Engineer: The target is a bacterial heavy metal-responsive transcriptional regulator: MKTMTRGELAKECGVNIEALRYYEKRRLIDPPMRSEIGYRLYSKEDAARIRFIRNAQKLGFTLNEILELLKLRVNKNESCESVLKKTKKKLNEVEQKIRGLKSMKKVLKKMIHRCEESTLTSDCPILGSFESGREL

The starting design, our first parent, is a 77-residue minibinder: PSFEEALAMAAQNPEQAEQAENIYAQLLMDNPGDEYEDEEERREEQRRIVRLAIQRAREQGDEEMAQLFEQILAAMQ

The two are predicted to dock like this:
């Protein structure tokens, strides 16, 4: 069985070596075997798990959600339907964020338009909008 | 203190702590560093990642998260 040190695994995966310590602590990767003199030894399976975690993080999954995905990966009999459900939940979260950003975009555009229509520089309509106490 | 200890001292609620933790973990995946030989070099690497988190939060306009990571960094000094 081919093994790697922590430094070699980090280099192979292109990640900070501190990620490996952190994920071990969070139980996202299994405790490694140790060499006779105490160095941690990692395997190709550990590298594959790091890549899995990285890909899921890029899609906005939290560490706790990734731990749940890893558990489902082991239990193939129920995995596809459960993973689909979690993925749909993540999509809904992303869509809610997009809607919030679009709402903020609308408000900012209105404030800019009001300022561009005004020739006055002594009364800032944008600052007035923040001071008015009315909901924007 | 480690990142985890500083986060525990600085965070005001579990949701904020989870968000900061996820940002830190993402940055660890995206920002390889050199190997370190001792705990002080390890702490310096943790501080480097926290400084990247501050920069990221400010670039995204998330001043609340930027302030949290600044508090974390201060606690790690």

Where do they meet?

Analyst: The binder's second helix lies against target Tyr22, Tyr23 and Leu63 and reaches Arg54. The following loop and third helix meet target Asn16, Glu18 and Arg21. All structures and binding outcomes here are computed predictions, not measurements.

Engineer: Would the binder swaps A25V+M29A+Y36V be worth keeping?

Analyst: Yes, predicted binding improves, and this becomes the parent. Val25 adds target Tyr22 and Tyr23 to alanine's contact with Leu63. Ala29 gives up methionine's packing but keeps the backbone hydrogen bond to target Arg54, while Val36 loses tyrosine's hydrogen bonds to target Glu18 and Arg21. No swap can be credited alone.

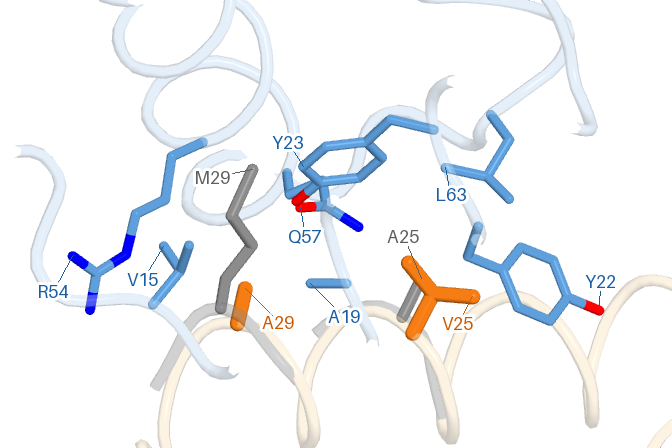
M29A and A25V, with old side chains gray, new ones orange, and target residues including Tyr22, Tyr23 and Arg54 blue. The close-ups each come from a single predicted structure, whose polar contacts are dashed; the description keeps to bonds found in a majority of the models.

Engineer: Is the D34P mutant predicted to be the better binder?

Analyst: Yes, predicted better, so it is carried forward. Neither residue holds a steady target contact; proline may help by stiffening the loop.

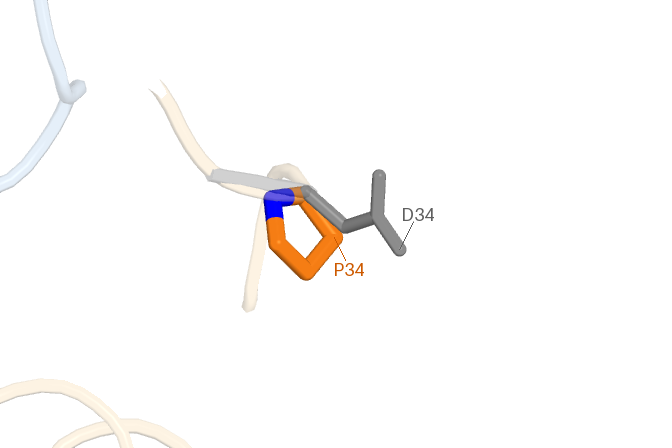
D34P, with no target residue near enough to draw.

Engineer: What is the expected outcome of E4D+E18Y+V25F+D30W?

Analyst: Probably much weaker binding, with no reliable placement on the target. The parent's Glu4 and Asp30 form salt bridges with target Lys25 and Arg54, and its Glu18 bonds to target Asn64. Losing these could matter, or phenylalanine may overfill valine's space.

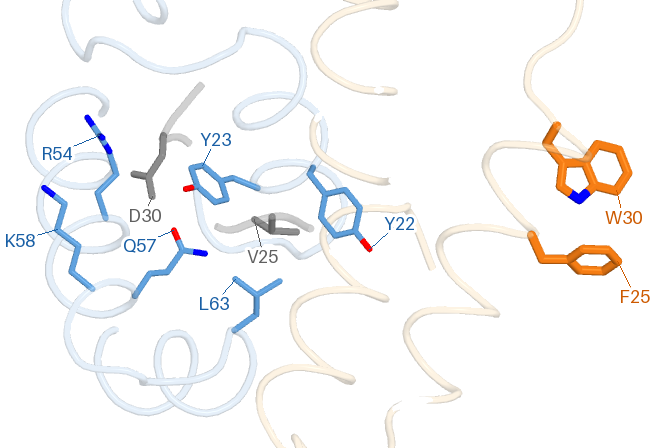
V25F and D30W overlaid on the parent's pose, near target Tyr22, Tyr23, Arg54 and Leu63.

Engineer: Does E4A+D30F+E35D+E37D retain less affinity than the parent?

Analyst: No, it is predicted to hold more, and becomes the parent. The salt bridges from binder positions 4 and 30 go, but Phe30 lies against target Arg54 and Lys58, whose long side chains can support a ring. In the loop, Asp35 loosens contact with target Ile17, and Asp37 gains a salt bridge to target Arg21.

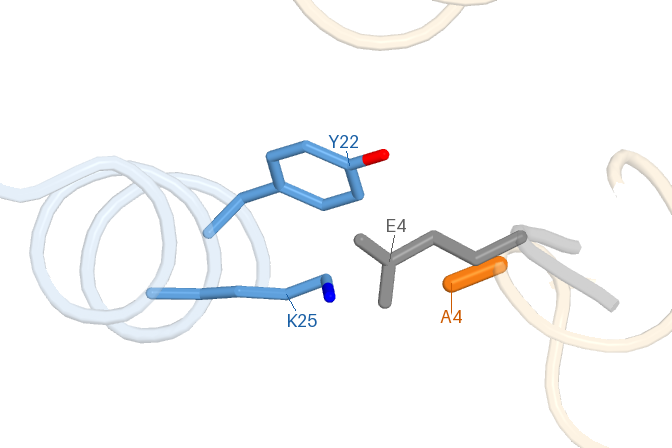
E4A beside target Tyr22 and Lys25.

Engineer: Would E18H+N22H+L28F+F30M be worth adopting?

Analyst: No, predicted binding declines sharply, and the pose is uncertain. The parent's Asn22 meets target Thr62 and Leu63, while Leu28 nestles against target Asn16, Glu18 and Ala19. Rings may fit poorly there, but four simultaneous second-helix swaps obscure the cause.

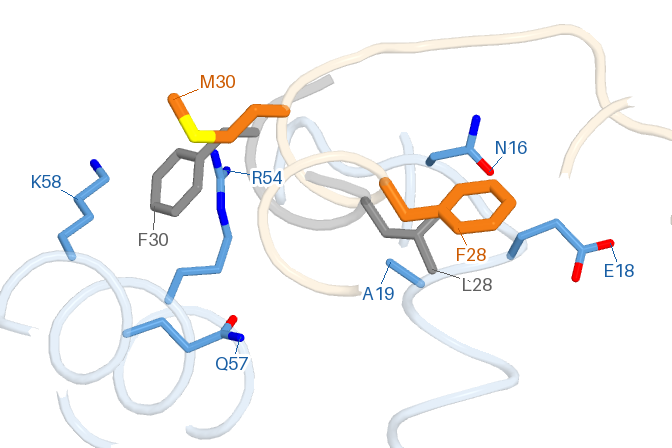
L28F and F30M with target Asn16, Glu18, Arg54 and Lys58.

Engineer: Is E21Y predicted to bind better?

Analyst: No, predicted far worse, without a dependable pose. Binder Glu21 hydrogen-bonds to target Tyr22, touches Leu63 and pairs with Arg26. Bulky, neutral tyrosine cannot make that salt bridge, which plausibly contributes.

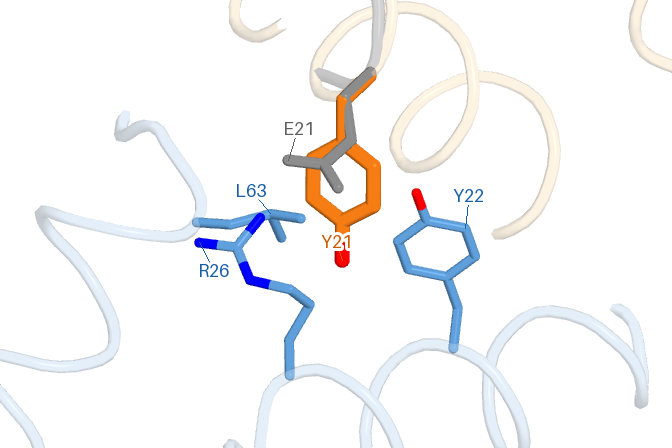
E21Y overlaid on the parent's pose, beside target Tyr22, Arg26 and Leu63.

Engineer: What should we expect from A4G?

Analyst: Probably unchanged binding, so the parent stays. Ala4, in the first helix, only grazes target Tyr22 and Lys25, and glycine still brushes Lys25, so little is lost.

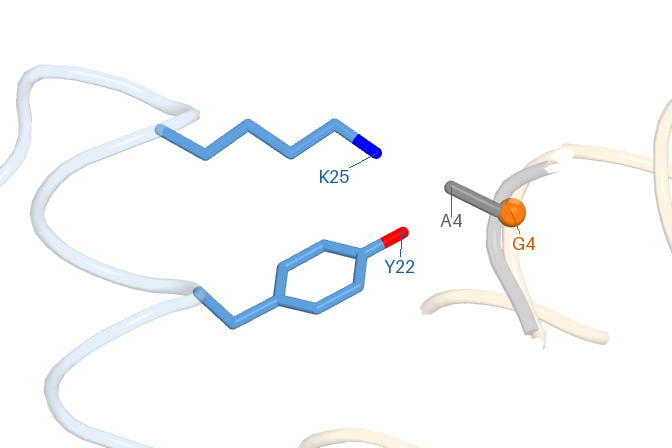
A4G near target Tyr22 and Lys25.

Engineer: Does V25A retain less affinity?

Analyst: No, predicted affinity is about the same, and valine stays. Alanine loses target Tyr22 and Tyr23 but keeps Leu63, and its backbone bonds to target Gln57. Valine's extra packing seems dispensable in this parent.

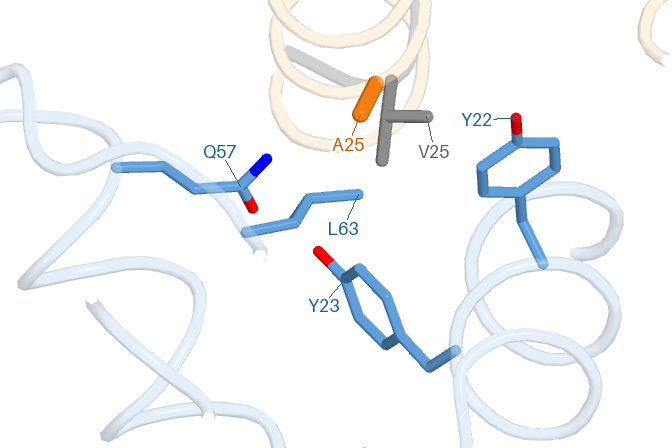
V25A among target Tyr22, Tyr23, Gln57 and Leu63.

Engineer: Would F3Q+F30Y+V36T be worth keeping?

Analyst: No, predicted binding declines. Gln3 still skims target Tyr22, Thr36 keeps a backbone bond to target Arg21, and Tyr30 preserves the ring's packing while adding a hydrogen bond to target Arg54's backbone. These contacts don't explain the decline.

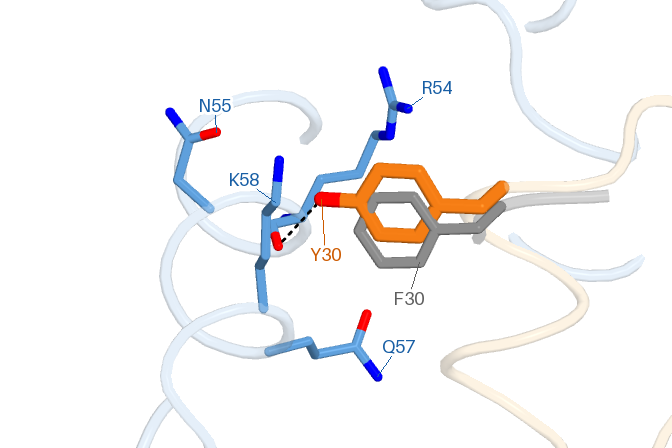
F30Y beside target Arg54 and Lys58.

Engineer: Is N31S+P34D+R42N predicted to be the better binder?

Analyst: No, predicted far worse. Ser31 keeps the backbone bond to target Asn16, but Asn42, in the third helix, loses arginine's packing and its salt bridge with target Glu18. P34D also undoes a favorable swap, and binder Glu21 loses its bond to target Tyr22.

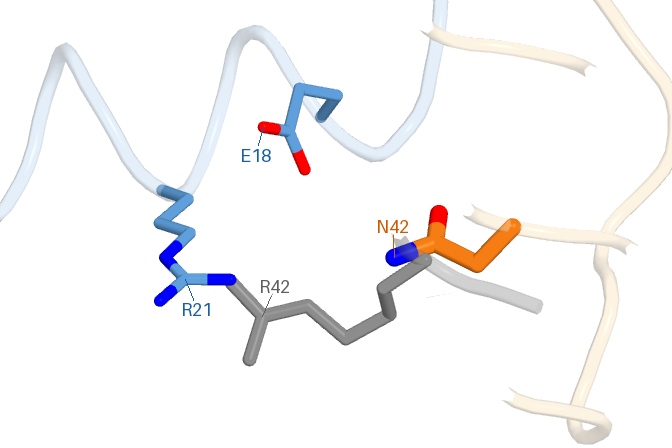
R42N with target Glu18 and Arg21.

Engineer: What is the expected outcome of A4E+A29M+F30D+V36E?

Analyst: Probably diminished binding. Salt bridges to target Lys25 and Arg54 return, Met29 fills in against target Val15, Tyr23 and Arg54, and Glu36 keeps its backbone bond. Losing Phe30's packing may outweigh the gains, though no mutant isolates that.

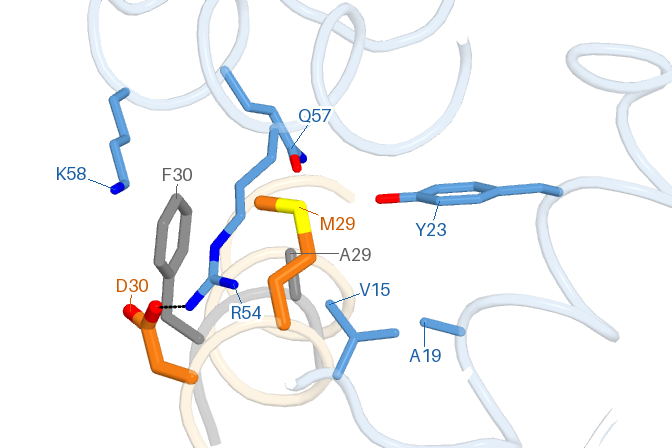
A29M and F30D near target Val15, Tyr23, Arg54 and Lys58.

Engineer: Does A4I+L28E+D35L retain less affinity than the parent?

Analyst: Yes, far less is predicted, and no clear pose emerges. The parent's Ala4 and Asp35 hardly reach the target, so suspicion falls on replacing Leu28 with a negative charge beside target Glu18.

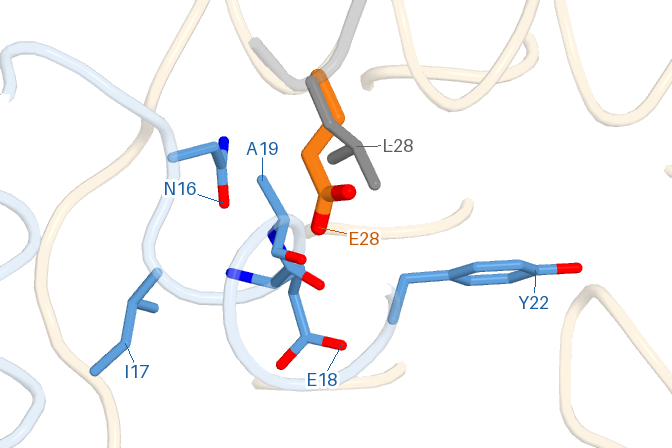
L28E overlaid on the parent's pose, by target Asn16, Glu18 and Ala19.

Engineer: Would E18Q be worth adopting?

Analyst: Not especially; predicted binding barely changes. Binder Glu18's hydrogen bond to target Asn64 becomes a glancing contact, suggesting that bond contributes little.

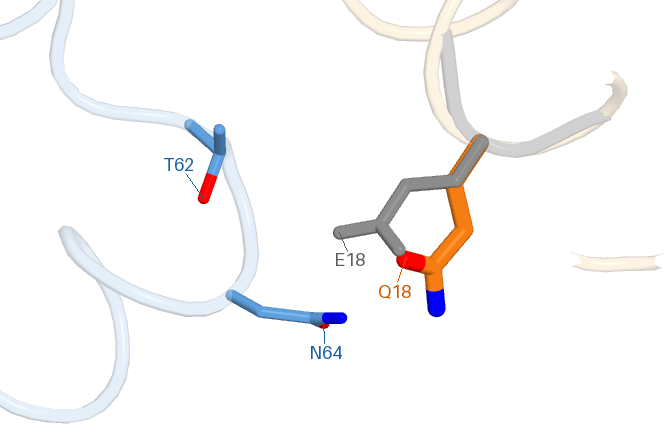
E18Q near target Thr62 and Asn64.

Engineer: Is E18R+P34I+E45R predicted to bind better?

Analyst: No, predicted worse. Arg18 and Arg45 lose the glutamates' hydrogen bonds to target Asn64 and Asn16, and binder Glu21 loses its bond to target Tyr22. Ile34 grazes target Ile17 as proline does, but may leave the loop looser.

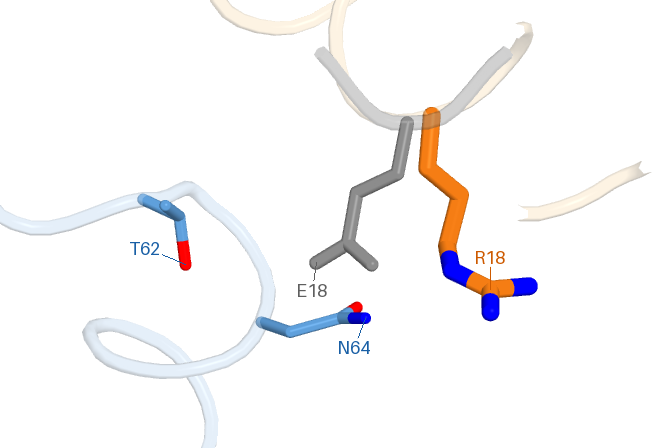
E18R near target Thr62 and Asn64.

Engineer: What should we expect from P32L+G33L+E45S?

Analyst: Probably greatly diminished binding. Leu33 gains packing against target Asn16 and Glu18, but Leu32 and Ser45 make no steady contact. Target Asn16 loses its bond to binder position 45 and its packing with Leu28. Replacing proline and glycine may reshape the turn.

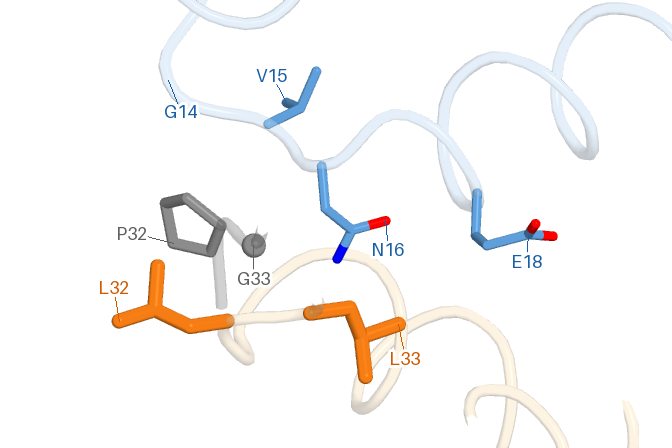
G33L and P32L beside target Gly14, Val15, Asn16 and Glu18.

Engineer: Does F3I+E18L+A29F+E45D retain less affinity?

Analyst: Yes, it is predicted to retain far less, with no trustworthy pose. A rigid ring may not fit at binder position 29, where alanine and flexible methionine both sit by target Arg54. The shorter Asp45 might also miss target Asn16.

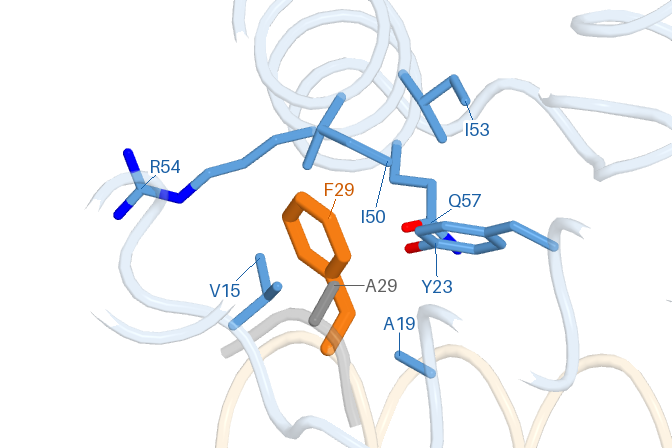
A29F among target Val15, Tyr23, Ile53 and Arg54.

Engineer: Would A4E+V25G+V36P be worth keeping?

Analyst: No, predicted binding declines. Glu4 rests on target Tyr22, but Gly25 trades valine's packing for a backbone bond to target Gln57. Pro36 loses the backbone bond to target Arg21, and binder Glu21 parts from target Tyr22 and Leu63. Glycine may also destabilize the helix.

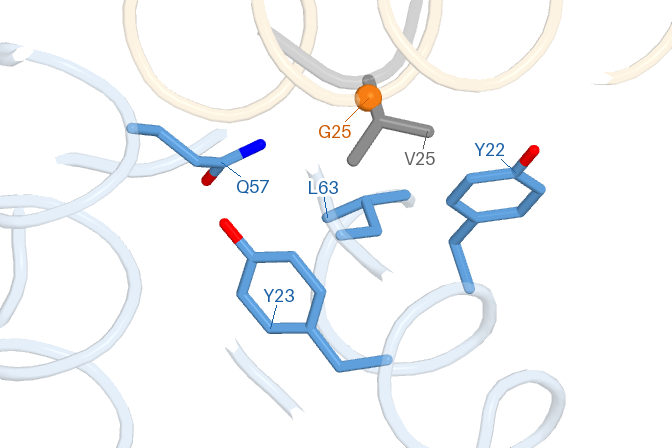
V25G among target Tyr22, Tyr23, Gln57 and Leu63.

Engineer: Which design is best overall?

Analyst: The one carrying E4A+A25V+M29A+D30F+D34P+E35D+Y36V+E37D, predicted to bind far better than the start, with a confidently modelled interface: PSFAEALAMAAQNPEQAEQAENIYVQLLAFNPGPDVDDEEERREEQRRIVRLAIQRAREQGDEEMAQLFEQILAAMQ

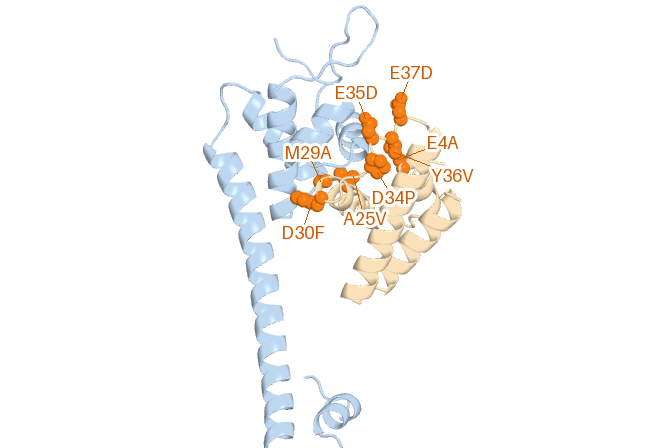
The final complex, target pale blue and binder pale orange, with side chains changed from the start as orange spheres.

Engineer: So what does this target want from a binder?

Analyst: The predictions favor a second helix with glutamate at 21 for target Tyr22 and Arg26, valine or alanine at 25 against target Leu63, and leucine at 28 beside target Asn16. They also favor alanine at 29, phenylalanine at 30 against target Arg54 and Lys58, and proline at 34 in the loop. Further along, binder Asp37, Arg42 and Glu45 complement target Arg21, Glu18 and Asn16 respectively. Of these preferences, only those at 21, 25 and 34 rest on single swaps.

Binder positions 4 and 18 tolerate modest changes. The predictions disfavor tyrosine at 21 and, less certainly because the swaps come in groups, rings at 25, 28 or 29, negative charge at 28, and replacing the loop's Pro32 and Gly33.